User: The target is the ORF6C domain-containing protein from Abiotrophia.

Target sequence: MEKKLQARIYDLEVERAKLADKLQNLEKKVARMETEVSTAYVTPAVASALDLTRKTKITQILGGPNAPAYRNLRLRYQVFQEAEADFKLCFEVPRYHMVKMDQKDTVVAFWQRWIPSDALTRAILNANGVPVPMGDEPHAN

Starting binder: MSKKSKEHLKALREAYKVAKQQKGSFKIGQLKKVLDLIKEGLEIVEELIEQLRRLSEKDVDDVEEEGKEIQDEIEKVLDILDEIVDEQLKELN

All structures and outcomes here are computed estimates, not measurements.

Is making the binder replacements Ile28Lys and Glu64Leu likely to harm binding?

Reply: Yes, it is predicted to be harmful, so the starting design stays. Binder Ile28 rests against target Met33, Glu34 and Val37, whereas lysine finds no lasting partner. Leu64 touches target Arg8 and Ile9 but cannot form glutamate's salt bridge to Arg8. Either loss could explain the result.

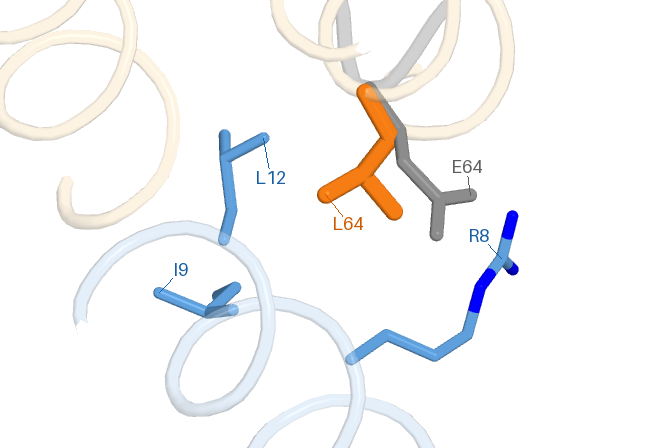
Glu64Leu is shown near target Arg8, Ile9 and Leu12, with the old side chain gray, the new one orange and target residues blue. Dashes in these pictures mark polar contacts in a single prediction; a bond that most other predictions lack is treated as absent in the text.

User: Choose one label for Val85Thr with Leu89Ser: beneficial, detrimental, or neutral.

Reply: Neutral, by prediction, and neither is kept. Threonine is shaped like valine and retains its contacts with target Leu26, Lys29 and Met33, adding a hydrogen bond to Lys29. Binder Leu89 lies against target Arg32 and Met33, while serine only grazes Met33. The gain and loss may offset each other.

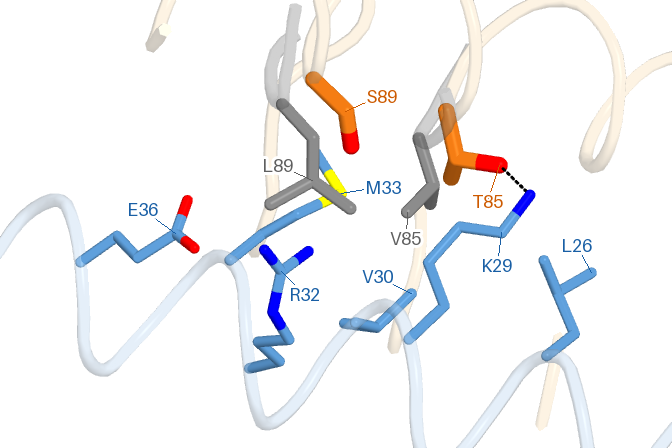
Val85Thr and Leu89Ser appear beside target Leu26, Lys29, Arg32 and Met33.

User: Is Ile38Glu with Leu78Arg an upgrade over the best design so far?

Reply: No, it's a predicted sideways move and is set aside. Binder position 38 still meets target Leu23, and position 78 keeps target Lys22 and Leu23 but loses Leu19. The carbon stems of the charged side chains probably supply some of the original packing.

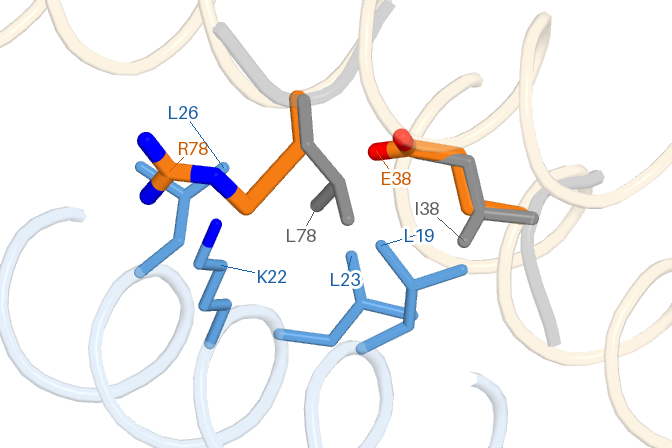
Ile38Glu and Leu78Arg are drawn with target Leu19, Lys22, Leu23 and Leu26.

User: Are Lys39Arg and Gln88Arg likely to hurt binding?

Reply: No, they are expected to be neutral, and the starting design remains. Like lysine, binder Arg39 touches target Leu23 and forms a salt bridge with Glu27. Binder Arg88 takes over glutamine's contact with target Met33, so both positions do much the same job.

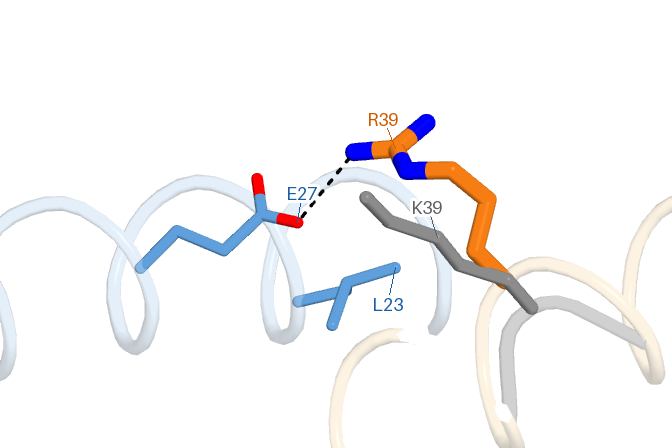
Lys39Arg is shown with target Leu23 and Glu27.

User: Which label fits Leu31Phe with Asp82Leu: beneficial, detrimental, or neutral?

Reply: Beneficial, according to the predictions, and both are carried forward. The binder shifts on the target, and position 82 trades a salt bridge with target Lys29 for packing against Leu19 and Lys22. Binder Leu31 only brushes target Val30 and Met33, and Phe31 has no stable contact in this pose. That suggests the nonpolar side chain at 82 helps, although the two replacements are not separated.

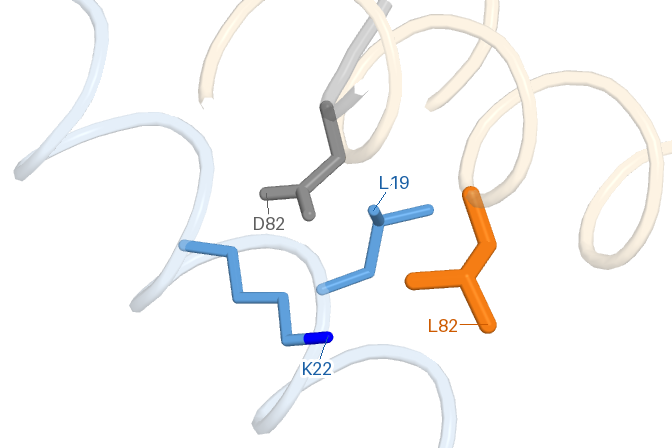
Asp82Leu appears near target Leu19 and Lys22, with the old binder laid onto the new pose.

User: Does Leu81Ile with Asn93Ser improve on that design?

Reply: No, it is modelled as a sideways move and is not kept. Either leucine or isoleucine at binder position 81 reaches target Leu19. Ser93 loses asparagine's hydrogen bond to target Lys29, but a bond from the binder's last residue, in a loop, may be worth little.

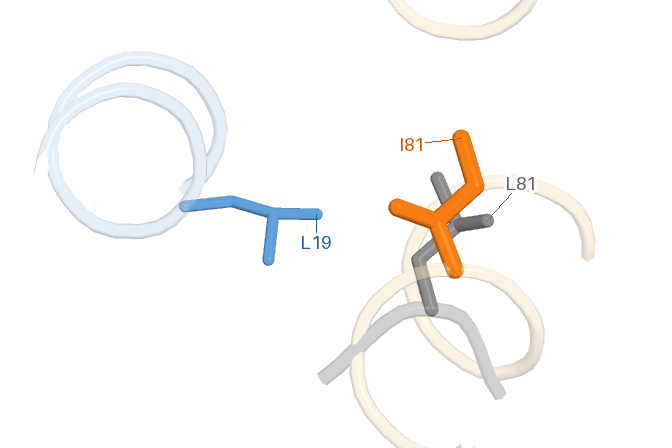
Leu81Ile is shown beside target Leu19.

User: Is Asp59Ser with Leu82Glu likely to be harmful?

Reply: Yes, predicted binding is far worse, and the variant is dropped. Binder position 59 has no persistent target contact before or after. Glu82 gives up leucine's packing against target Leu19 and Lys22 and restores the Lys29 salt bridge as the pose shifts. Position 82 therefore seems to prefer a nonpolar residue to an acid, even one with a charged partner.

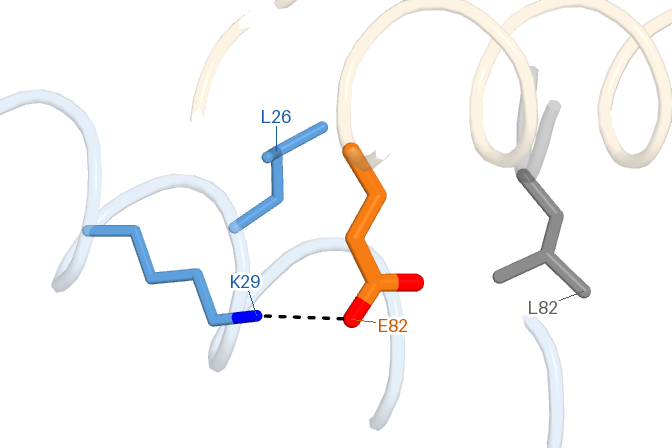
Leu82Glu appears with target Leu26 and Lys29, with the old binder overlaid on the new pose.

User: Would you call Leu35Ala with Leu81Ile beneficial, detrimental, or neutral?

Reply: Neutral in the predictions, so neither is adopted. Binder Leu35 sits against target Leu26, Glu27 and Val30, while alanine hardly reaches the surface. Ile81 again keeps target Leu19. Losing most of the side chain at so little cost suggests that Leu35 contributes little in this pose.

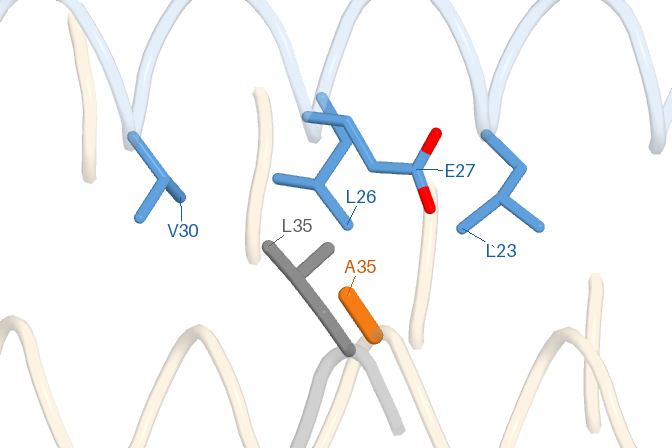
Leu35Ala is drawn with target Leu23, Leu26, Glu27 and Val30.

User: Is Lys39His with Leu92Tyr an upgrade?

Reply: No, it's a computed sideways move, and the best design so far stands. Binder His39 exchanges the salt bridge to target Glu27 for a hydrogen bond and also touches Leu23. The larger Tyr92 keeps leucine's contact with target Met33 and adds Leu26, without evident net benefit.

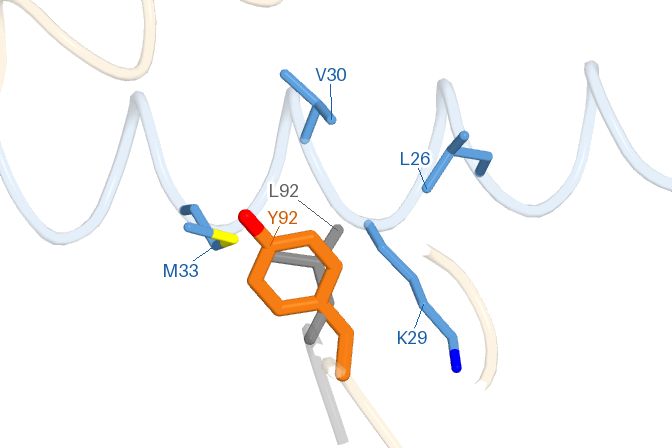
Leu92Tyr is shown near target Leu26, Lys29, Val30 and Met33.

User: Are Leu35Gln and Val60Ala likely to damage binding?

Reply: No, they are predicted to be beneficial, and both are kept. Binder position 35 moves from target Leu26, Glu27 and Val30 to Leu23 and Glu27. Ala60 skims target Leu5 and Arg8, where valine has no regular contact. The pose shifts, and binder Phe31 now settles against target Leu26, Val30 and Met33. Covering that nonpolar patch with an aromatic ring may explain the gain, though neither replacement can be credited alone.

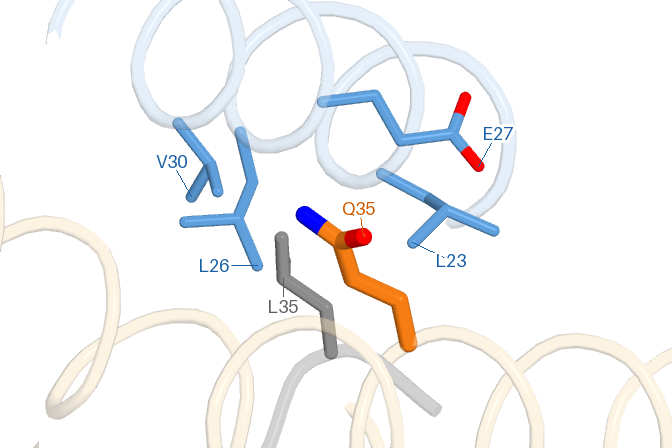
Leu35Gln appears alongside target Leu23, Leu26, Glu27 and Val30.

User: Pick a label for Gln71His with Ile74Thr: beneficial, detrimental, or neutral.

Reply: Detrimental, as modelled, so both are discarded. Binder Gln71 lies against target Glu15, Arg16 and Leu19 and hydrogen-bonds to the Arg16 backbone, while binder Ile74 also meets Leu19. In the shifted pose, histidine contacts target Arg8 and Leu12, and threonine contacts Leu12. Binder Phe31 leaves its patch too, so the original pair may help hold the helices in register.

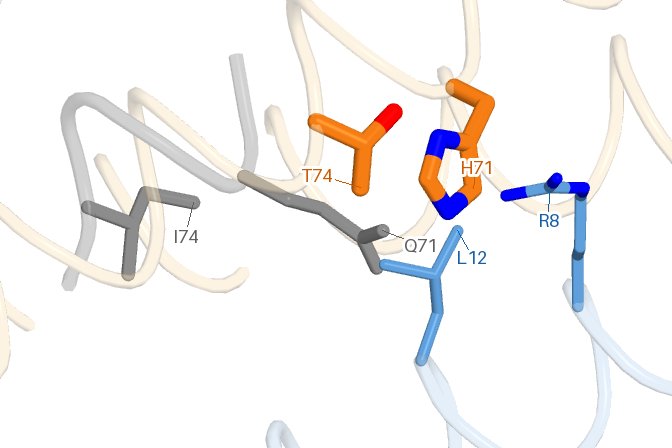
Gln71His and Ile74Thr are shown near target Arg8 and Leu12, with the old binder superimposed on the new pose.

User: Is Gly67Asn with Gln71Arg an upgrade over the best design so far?

Reply: No, it's a predicted downgrade and is not kept. Binder Gly67 grazes target Leu12, whereas asparagine meets Leu5 in a shifted pose. Arg71 loses glutamine's contacts, including the backbone hydrogen bond, and sits against target Arg8. The lost bond and the neighboring positive charges may both count against it.

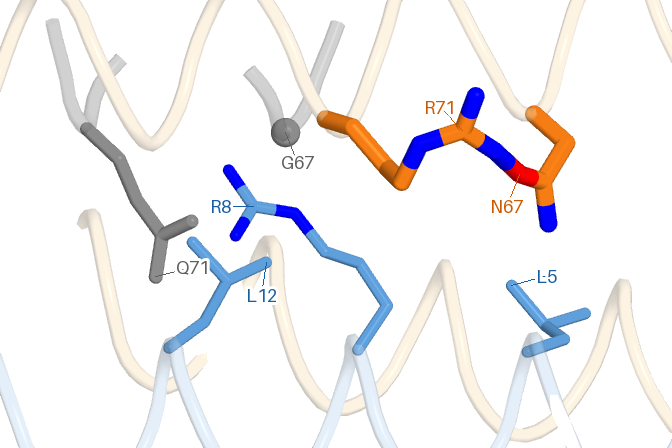
Gly67Asn and Gln71Arg appear with target Leu5, Arg8 and Leu12, with the old binder laid onto the new pose.

User: Is Leu42Met with Leu52Lys likely to harm binding?

Reply: Yes, the expected loss is large, and the variant is dropped. Binder Met42 retains packing against target Arg16, Leu19 and Ala20, but the backbone hydrogen bond to Arg16 disappears. Lys52 keeps leucine's contact with target Ile9 and adds Leu5, yet brings a positive charge near Arg8. Binder Glu57 also loses hold of target Lys4 and Leu5. Repulsion at a nonpolar site is a plausible cause, though methionine may contribute.

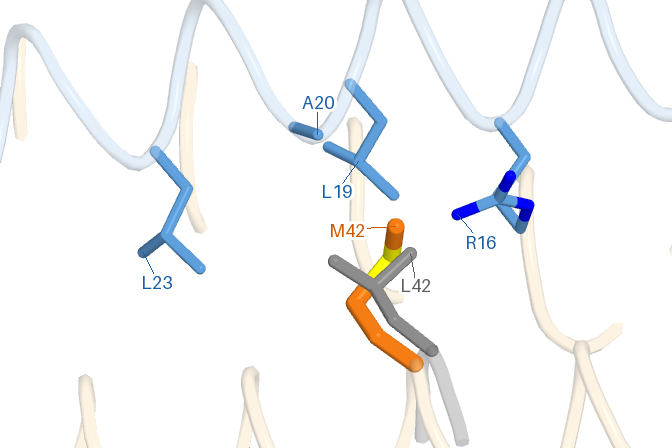
Leu42Met is drawn with target Arg16, Leu19, Ala20 and Leu23.

User: Is Leu82His with Val85Asp beneficial, detrimental, or neutral?

Reply: Detrimental, by prediction, so neither stays. In the best design so far, Leu82 touches target Asn25 and Leu26, and Val85 touches target Leu26, Lys29, Val30 and Met33. After a shift, both new residues meet target Leu19, and histidine also contacts and hydrogen-bonds to Lys22. Binder Phe31 loses its packing as well. The largely nonpolar patch probably suits this polar pair poorly.

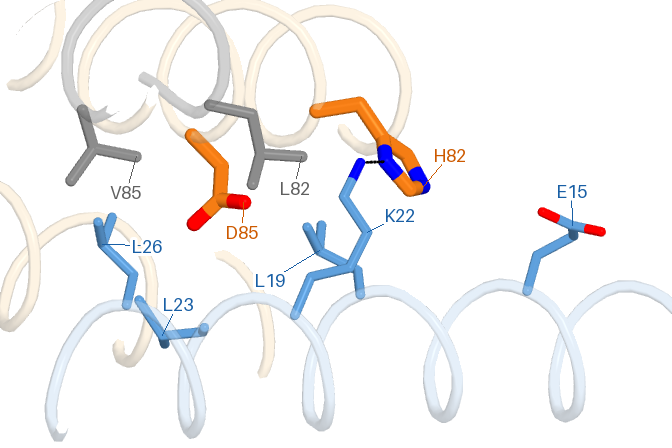
Leu82His and Val85Asp are shown near target Leu19, Lys22 and Leu26, with the old binder overlaid on the new pose.

User: Does Gln35Leu with Leu52Ile count as an upgrade?

Reply: No, it is modelled as a downgrade and is set aside. Binder Leu35 leaves target Leu23 and returns to Leu26, Glu27 and Val30, while Ile52 keeps target Ile9 and adds Leu5. The pose shifts and binder Phe31 comes off its patch. Leucine at 35 may favor an arrangement that leaves the ring unused, though Ile52 could also matter.

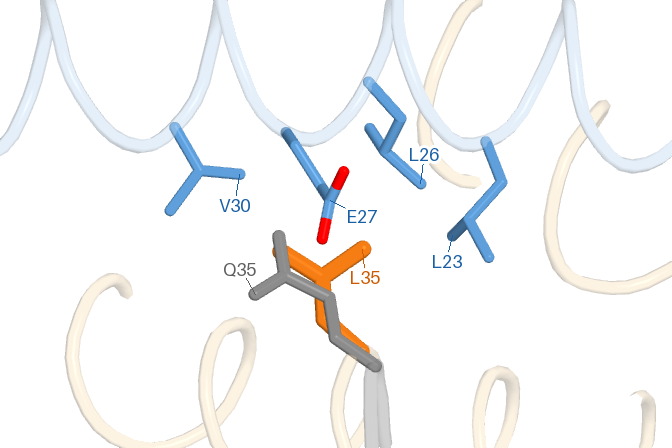
Gln35Leu appears beside target Leu23, Leu26, Glu27 and Val30.

User: Are Gln71Asn and Leu92Ala likely to be harmful?

Reply: Yes, predicted binding weakens, and neither is kept. As the binder shifts, Asn71 touches and hydrogen-bonds to target Arg8, abandoning glutamine's site around Arg16. Position 92 trades target Met33 and Val37 for Lys29. Both new side chains may be too short to maintain the original contacts.

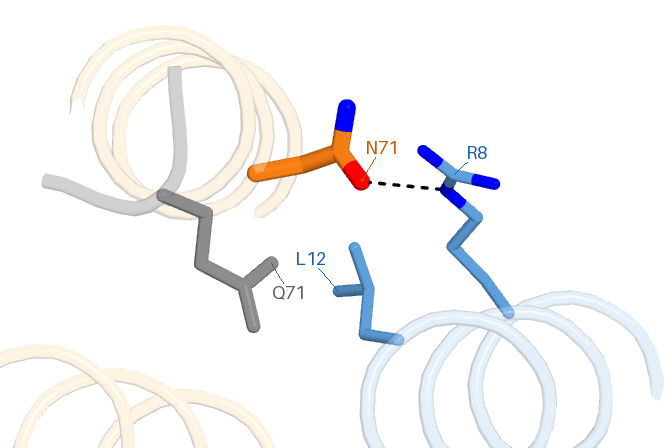
Gln71Asn is drawn with target Arg8 and Leu12, with the old binder superimposed on the new pose.

User: Choose a label for Lys39Val with Val85Arg: beneficial, detrimental, or neutral.

Reply: Detrimental by a wide predicted margin, so both are discarded. Binder Val39 loses the salt bridge to target Glu27 and scarcely reaches Leu23. Arg85 leaves valine's site among target Leu26, Lys29, Val30 and Met33 to touch Lys22 and hydrogen-bond to its backbone. The pose shifts, and binder Phe31 disengages. Arginine may be too long and too charged for that site, with the lost salt bridge adding to the cost.

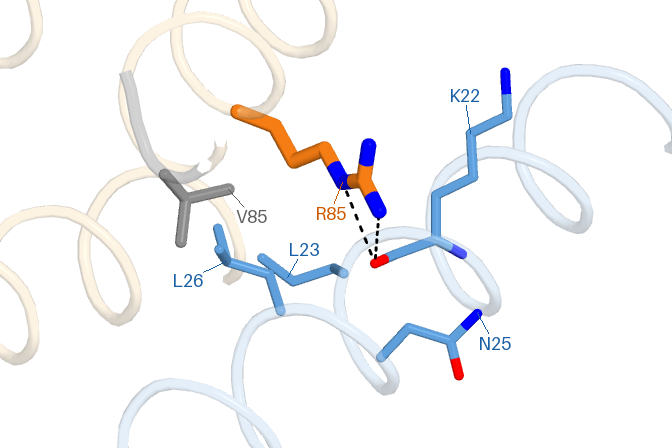
Val85Arg appears near target Lys22, Leu23, Asn25 and Leu26, with the old binder laid onto the new pose.

User: Is Gln35Tyr with Leu89Trp an upgrade?

Reply: No, it's a predicted sideways move and is not adopted. Binder Tyr35 keeps target Leu23 and Glu27 and adds Leu26 and Val30. Trp89 keeps target Arg32 and Met33, exchanging Lys29 for Glu36. The rings fit, but losses elsewhere, including binder Glu57's hydrogen bond to the target Leu5 backbone, may cancel any gain.

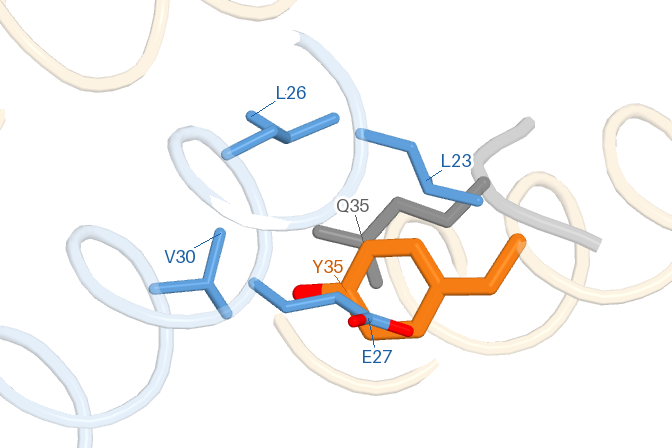
Gln35Tyr is shown with target Leu23, Leu26, Glu27 and Val30.

User: Which design is best overall?

Reply: The one carrying Leu31Phe, Leu35Gln, Val60Ala and Asp82Leu. It is predicted to bind far better than the start, and its interface is modelled with confidence.

Final binder: MSKKSKEHLKALREAYKVAKQQKGSFKIGQFKKVQDLIKEGLEIVEELIEQLRRLSEKDADDVEEEGKEIQDEIEKVLDILLEIVDEQLKELN

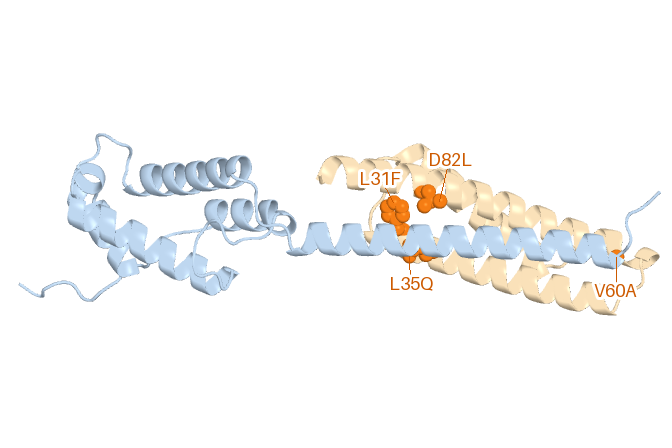
The whole final complex shows the target in pale blue and the binder in pale orange, with side chains that differ from the start as orange spheres.

User: What does this target want from a binder?

Reply: The predictions favor a nonpolar face on the binder's second and third helices, laid along the target helix. Binder Phe31, Leu82 and Val85 cover the patch around target Leu26, Val30 and Met33, flanked by binder Ile28 and Leu92. This suggests an aromatic ring at 31, a nonpolar residue at 82 and a compact, uncharged one at 85. Farther along, binder Leu42 and Ile74 meet target Leu19, and binder Leu52 meets target Ile9.

Polar residues appear to help set the alignment. Glutamine is favored at binder position 71, where it reaches the target Arg16 backbone, and at 35, where tyrosine is also tolerated. Modelled salt bridges pair binder Lys39, Glu46 and Glu64 with target Glu27, Arg16 and Arg8, respectively, and arginine or histidine can also serve at 39.

In the binder, the predictions argue against acids at 82, either charge at 85, lysine at 28 or 52, and nonpolar replacements at 39 or 64. These preferences are inferred from paired replacements. Extra bulk brings no reliable predicted gain, and variants that displace binder Phe31 from its patch consistently fare worse.